Redesigning a minibinder against a Hallerella nucleotidyltransferase family protein

The starting design is a 70-residue minibinder that lays its beta sheet across a helix of the target, a nucleotidyltransferase family protein from Hallerella.

Target: MTAKMQITPTALGISEKSMAILLQILNAQPHICYAKIFGSREKGNYKEGSDIDLCLFVDNEFPIKNKLHMMRAFEESSLPYKVDLLIFSELQNENLKEHIELVGKTIYERAN

Starting binder: NKPRIVVIAAYLFEDDNVIVIIEDKNTGTAYFSIMPKEVFDKLLEALAKKAKIEKEEKEEGEYKYTVTLP

This is the structural model for those sequences.
């Protein structure tokens, strides 16, 4: 399956290989329906070394152990960036949730 | 008429699958696909018949292809 990304690696300021690493780690988790990038990389005002702000939309409760496993996978990967990982259903700040839904760009959707 | 430049990055995982990022530098669009490596290899062979492909191997299992289309 081929899917169009809502934002390109070039626009995010990351290499295509870095994007592939992100997608591989996301694809390894069975509960993720889709993932959105937000924050400075989405806006295009990032600095060198800016974090990647990533929000996951899941179809079930996402156990803390699964989140920790993903965070370890990002740290052990060859990504040169820190990934700040949020689970949308766990967010309590309604302004942040609205912001992510309004401006977030989808970079990953689960097949099927 | 400018040549069309497409960059393909491929990342091998789980021994026989590849994540493929395709970025068309002329239109500013990007796509991803996940496929068996065997399928990806066949697609590259077909593309090489119609386009110039410059392969760059960064690390084992991590490849970049710069594709120039007429």
């Amino acid at each position: 399956m081929t899917a169009k990304m809502q934002i390109t690696p070039t626009a995010l300021g990351i290499s295509e290989k870095s994007m592939a690493i992100l997608l591989q780690i996301l694809n390894a988790q069975p509960h993720i329906c889709y993932a959105k990038i937000f924050g400075s990389r989405e806006k295009g005002n990032y600095k060198e070394g800016s974090d990647i702000d990533l929000c996951l939309f899941v179809d079930n409760e996402f156990p803390i152990k699964n989140k920790l496993h993903m965070m370890r996978a990002f740290e052990e990967s060859s990504l040169p960036y820190k990934v700040d990982l949020l689970i949308f259903s766990e967010l309590q700040n309604e302004n942040l949730k609205e912001h992510i839904e309004l401006v977030g760009k989808t970079i990953y959707e689960r097949a099927n | 008429n400018k040549p069309r430049i497409v960059v393909i990055a491929a990342y091998l995982f789980e021994d026989d699958n590849v994540i493929v990022i395709i970025e068309d530098k002329n239109t500013g669009t990007a796509y991803f696909s996940i496929m068996p490596k065997e399928v990806f290899d066949k697609l590259l062979e077909a593309l090489a018949k119609k386009a110039k492909i410059e392969k760059e191997e960064k690390e084992e299992g991590e490849y970049k292809y710069t594709v120039t289309l007429p």

The binder's third strand pairs with the target's N-terminal segment, with backbone hydrogen bonds from Ala30 to target Met5 and from Phe32 to target Ala3. On its first two strands, Ala9, Tyr11, Phe13, Ile19 and Ile21 cover the target helix from Glu16 to Gln24. All structures here are predictions, and effects on binding are computed from them, not measured.

1. Replacing binder Phe32 with Thr lowers the predicted affinity. The ring lies against target Ala3, Met5, Leu23 and Tyr108, a largely hydrophobic patch that threonine is probably too small to fill. The variant cannot be placed reliably, and the starting design stays.

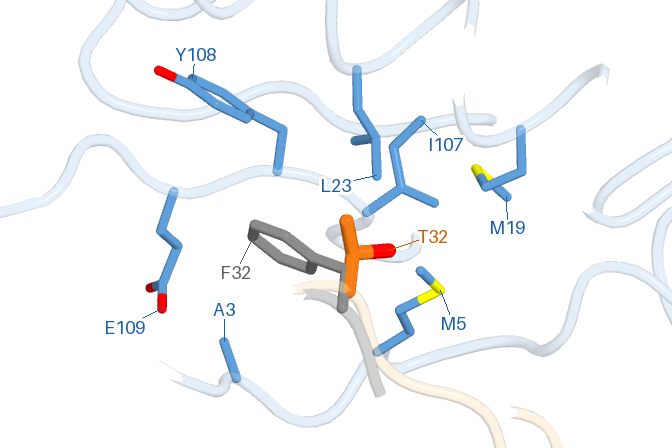
Phe32 to Thr, overlaid on the earlier pose near target Met5, Leu23 and Tyr108, with the old side chain gray, the new one orange and target residues blue. Dashes in these pictures mark polar contacts in a single prediction; some don't hold up in repeat predictions, and the text doesn't count them.

2. The Phe13 to Gln variant is predicted to bind worse than the running best. Phe13 rests on target Gln24, and a flexible amide may be a poor substitute for its flat face, though no dependable pose emerges to show this.

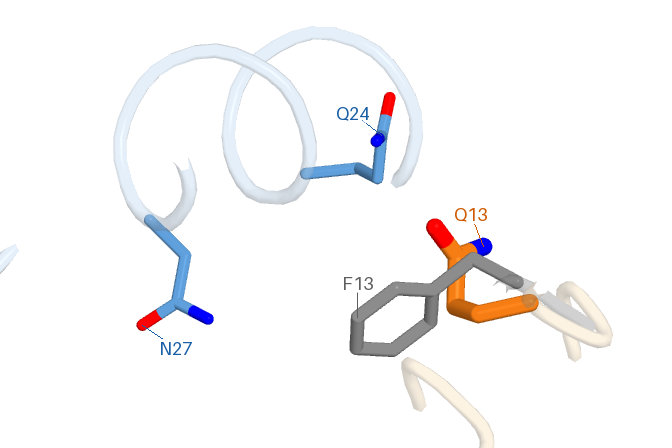
Phe13 to Gln, overlaid on the earlier pose near target Gln24 and Asn27.

3. Next comes Ala30 to Leu, modelled as a looser binder. Ala30 sits against target Met5 and Thr8 within the strand pairing. Leucine might crowd that spot, but the variant's placement is too uncertain to tell.

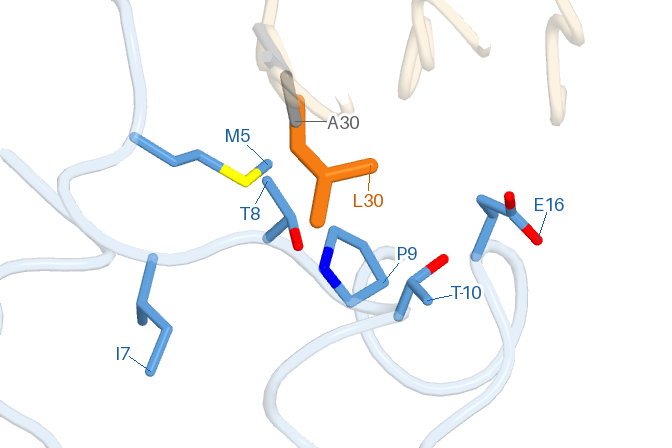
Ala30 to Leu, overlaid on the earlier pose near target Met5 and Thr8.

4. Tyr11 to Phe appears favorable to predicted binding. Tyrosine leans on target Ala20, while phenylalanine also reaches Glu16 and Lys17, and binder Ile21 picks up target Leu23. Without the hydroxyl, the ring presumably settles better along the aliphatic parts of those charged side chains. Phe11 is carried forward.

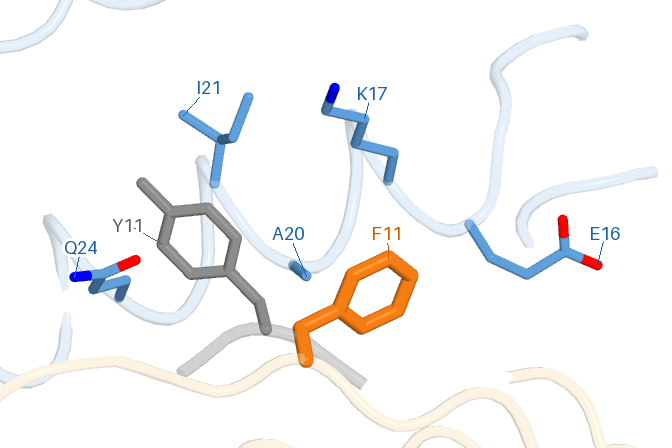
Tyr11 to Phe beside target Glu16, Lys17 and Ala20.

5. The Glu23 to Lys replacement decreases the computed affinity. Binder Glu23 lies near target Glu16, so reversing its charge looks attractive on paper. Yet the variant finds no convincing pose, and the contacts leave the loss unexplained.

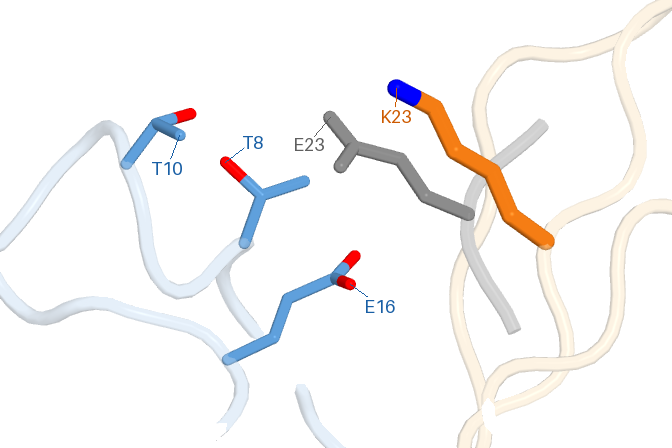
Glu23 to Lys near target Thr8, Thr10 and Glu16.

6. Set against the running best, Ala30 to Pro comes out worse in predicted binding. Proline still touches target Met5 and Thr8 and keeps the backbone bond to Met5, presumably through its carbonyl. The cost may lie elsewhere: although binder Phe13 gains target Ala20, binder Ala9 loses target Glu16, and binder Ile21 loses target Ala20 and Leu23.

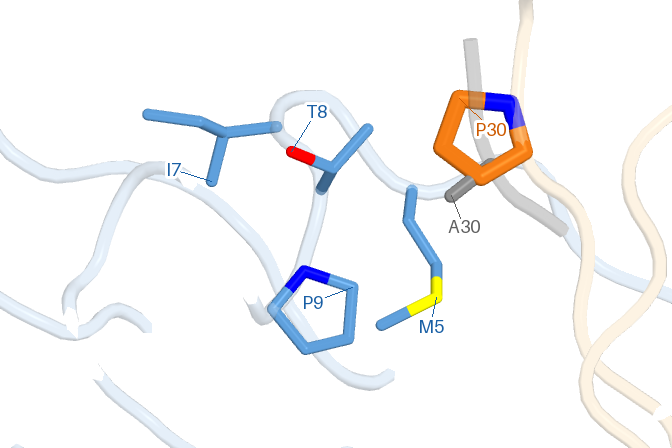
Ala30 to Pro beside target Met5 and Thr8.

7. With Phe11 to Asp, the binder is expected to be far looser. The replacement removes the ring covering target Glu16, Lys17 and Ala20 and could bring a carboxylate near Glu16. Both may hurt, though there is no trustworthy pose to inspect.

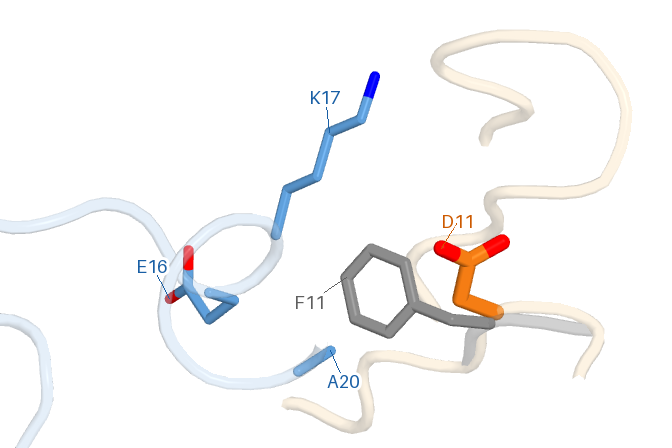
Phe11 to Asp, overlaid on the earlier pose near target Glu16, Lys17 and Ala20.

8. Phe11 to Ser looks unfavorable to binding in the model. Serine only grazes target Lys17 and Ala20, suggesting that this site needs nonpolar bulk. New contacts elsewhere, including a backbone bond from binder Ile34 to target Met1, do not compensate, and Phe11 stays.

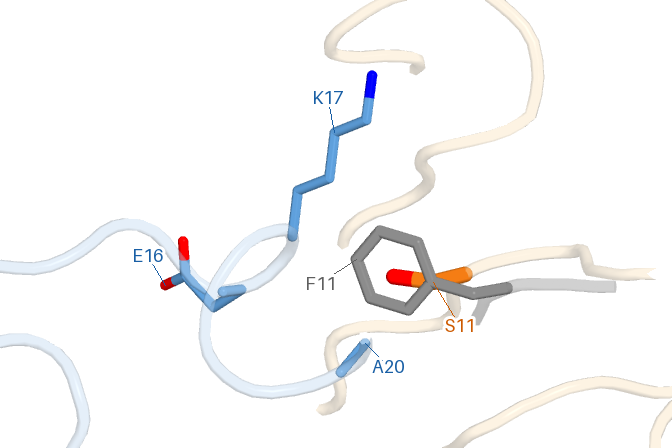
Phe11 to Ser near target Glu16, Lys17 and Ala20.

9. Changing Asp15 to Asn increases the predicted affinity. Neither residue makes a lasting target contact from this loop, so any benefit of removing the charge seems indirect. Binder Phe13 gains target Ala20 and binder Glu23 hydrogen-bonds to target Thr8, while binder Ile21 and Ser33 give up some packing. Asn15 joins the running best.

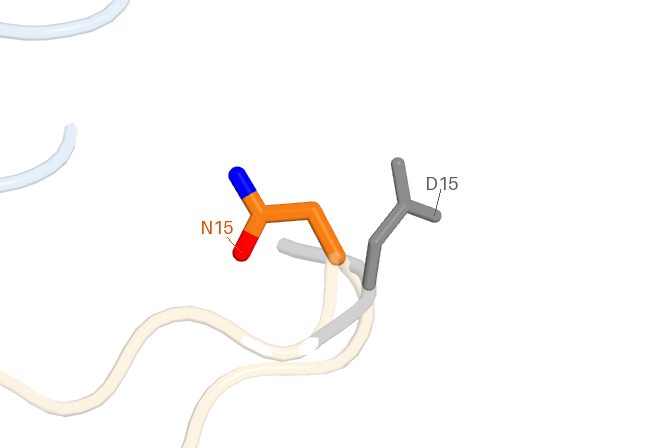
Asp15 to Asn, with the old binder overlaid on the new pose and no target residue near enough to draw.

10. The Glu23 to Leu variant is predicted to bind about as well as the running best. Glutamate hydrogen-bonds to target Thr8 and Thr10 but sits near the like charge of Glu16, which leucine merely brushes. Lost bonds and relieved repulsion may cancel. Glu23 is retained.

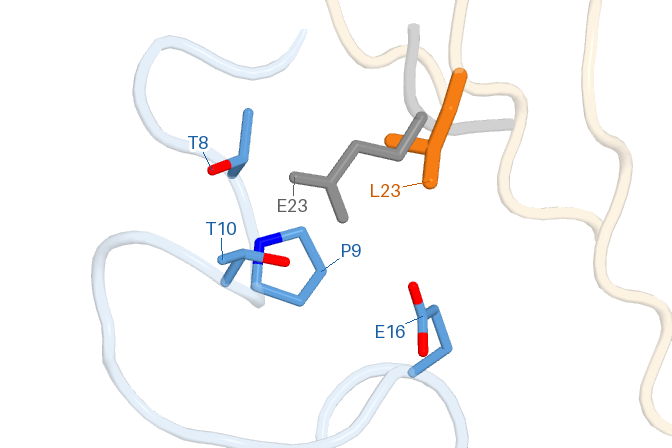
Glu23 to Leu near target Thr8, Thr10 and Glu16.

11. This round tests Ile19 to Val, which gives a tighter binder by prediction. Valine keeps the contacts with target Ala20, Leu23 and Gln24, and binder Ile34 now reaches Leu23 too. The shorter branched side chain perhaps lets its neighbors settle closer. Val19 is kept.

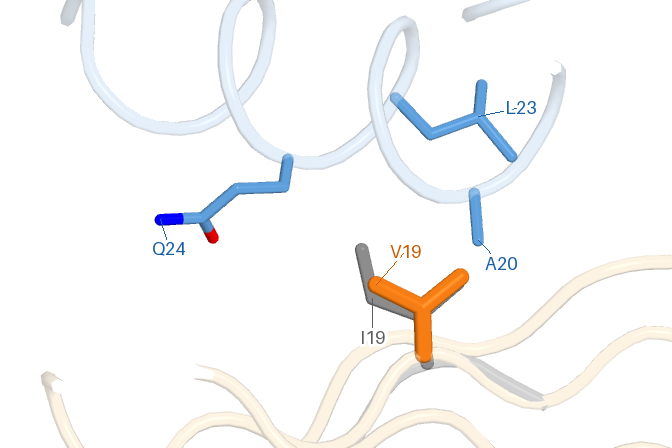
Ile19 to Val against target Ala20, Leu23 and Gln24.

12. Placed in the running best, Phe32 to Trp favors modelled binding. Tryptophan preserves the backbone bond to target Ala3 and the packing against Ala3, Met5, Leu23 and Tyr108. It adds a hydrogen bond to the backbone of target Ile107, plausibly through the indole NH that phenylalanine lacks. Elsewhere, binder Asn15 bonds to target Gln24, binder Ile21 trades target Ala20 for Met5, and binder Glu23 releases target Thr8. Trp32 is carried forward.

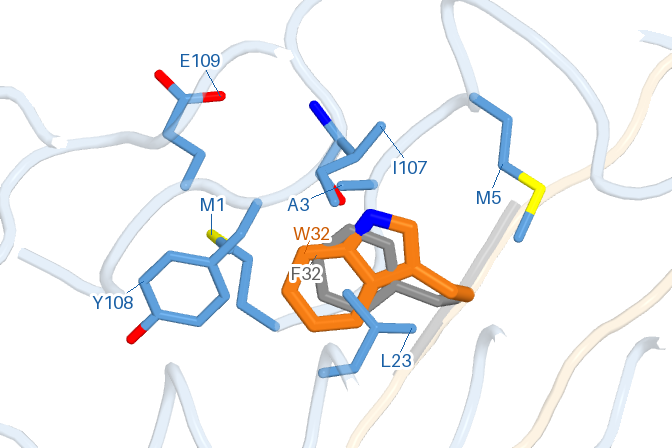
Phe32 to Trp among target Ala3, Met5, Leu23, Ile107 and Tyr108.

13. In the binder, Ile21 to Val sharply decreases the predicted affinity. Isoleucine spans target Met5, Glu16 and Met19, whereas valine hardly reaches Glu16. The pose shifts, bringing binder Trp32 onto target Pro9, Glu16 and Met19 and taking binder Val19 off target Leu23 and Gln24. Isoleucine's extra carbon apparently helps hold the sheet in position.

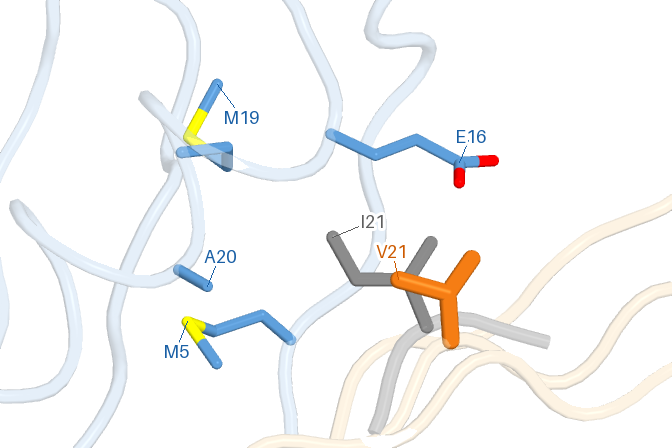
Binder Ile21 to Val near target Met5, Glu16 and Met19.

14. Phe11 to Asp, now tried in the updated running best, is computed to bind far worse. Aspartate gives up target Glu16, Lys17 and Ala20 for a faint touch on Gln24. Binder Phe13 loses target Ala20 and Ile21 while binder Ile8 and Leu12 come into contact, suggesting that the first strand sits differently without the ring.

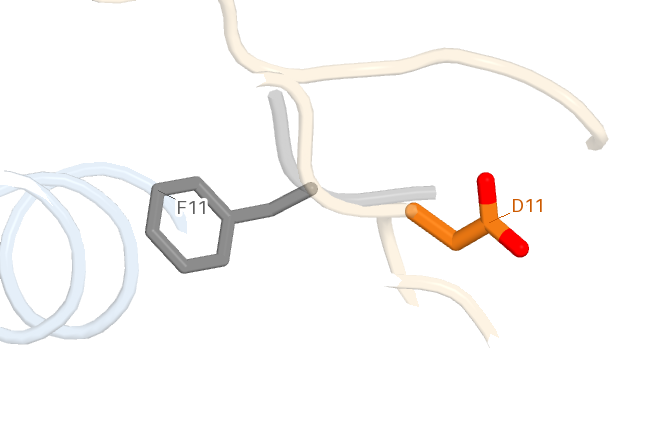
Phe11 to Asp, with the old binder overlaid on the new pose and no target residue near enough to draw.

15. Phe11 to Ile yields a looser predicted binder. Isoleucine holds target Lys17 and Ala20 but misses Glu16. The salt bridge from binder Glu62 to Lys17 also goes, as does the bond from binder Asn15 to target Gln24. Hydrophobicity alone seems insufficient without the ring's shape and reach.

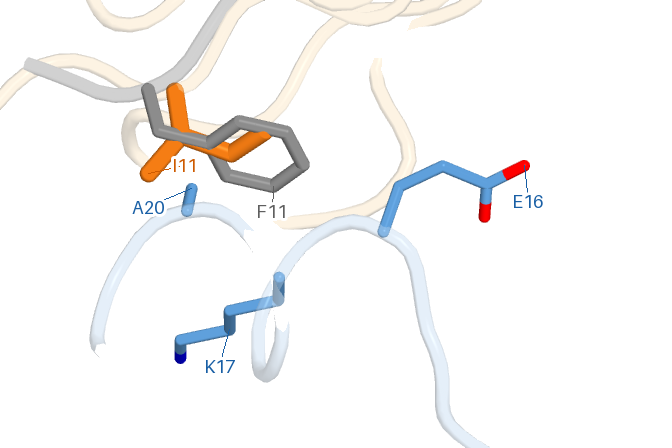
Phe11 to Ile beside target Glu16, Lys17 and Ala20.

16. Trp32 to Lys appears strongly unfavorable to computed binding. Lysine keeps the backbone bond to target Ala3 and lies along Met5 and Leu23, but loses the packing against Ala3 and Tyr108 and the bond to Ile107. A slender, charged chain probably cannot stand in for a broad ring here.

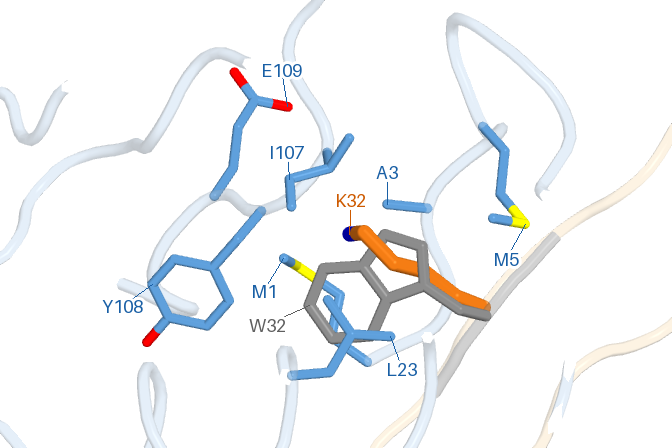
Trp32 to Lys among target Met5, Leu23, Ile107 and Tyr108.

17. The Phe13 to Leu replacement greatly reduces the expected affinity. Phenylalanine by now covers target Ala20, Ile21 and Gln24, while leucine reaches only Gln24. Binder Asn15 and Val19 both lose hold of Gln24, so the ring may also support its neighbors' contacts.

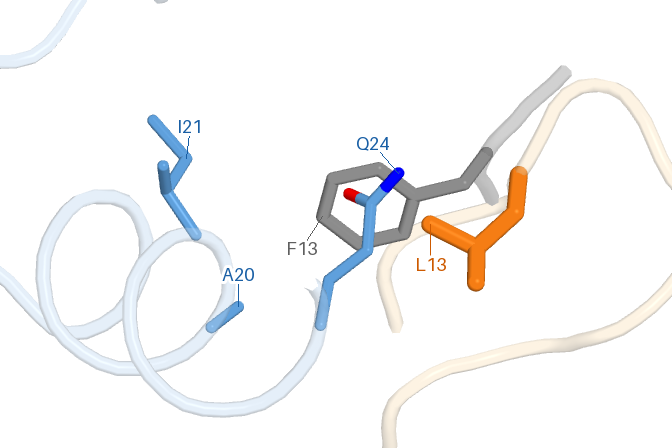
Phe13 to Leu near target Ala20, Ile21 and Gln24.

18. The Phe13 to Arg variant is predicted to bind far worse than the running best. Arginine lies against target Gln24 and hydrogen-bonds to it, but leaves target Ala20 and Ile21, and binder Asn15 and Val19 again lose Gln24. The new polar bond apparently cannot repay those losses.

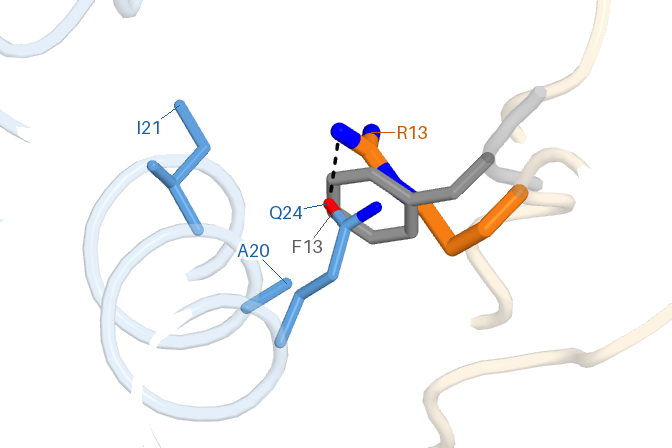
Phe13 to Arg near target Ala20, Ile21 and Gln24.

The overall best is the design from round 12, carrying Tyr11 to Phe, Asp15 to Asn, Ile19 to Val and Phe32 to Trp. It is predicted to bind far better than the start, with a confidently modelled interface.

Final binder: NKPRIVVIAAFLFENDNVVVIIEDKNTGTAYWSIMPKEVFDKLLEALAKKAKIEKEEKEEGEYKYTVTLP

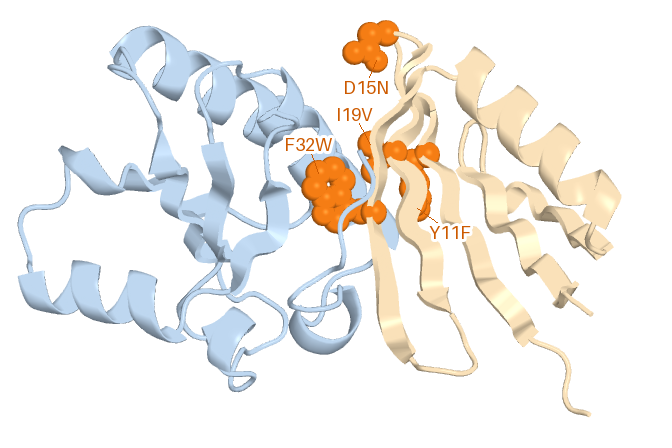
The final complex, with the target pale blue, the binder pale orange and side chains that differ from the start as orange spheres.

The predictions favor a binder whose third strand pairs with target Ala3 and Met5 while its sheet covers the helix with closely fitted nonpolar side chains. Binder position 32 does best with tryptophan, which both packs and bonds to the backbone of target Ile107. Positions 11 and 13 prefer phenylalanine to everything else tried, and size preferences are specific nearby: isoleucine at 21, valine at 19 and alanine at 30. Around this core, binder Asn15 bonds to target Gln24, and binder Glu59 and Glu62 form salt bridges with target Lys17, though neither glutamate is tested by replacement. The predictions argue against trading the rings for small, aliphatic or charged side chains, shortening binder Ile21, putting leucine or proline at 30, or reversing the charge at 23.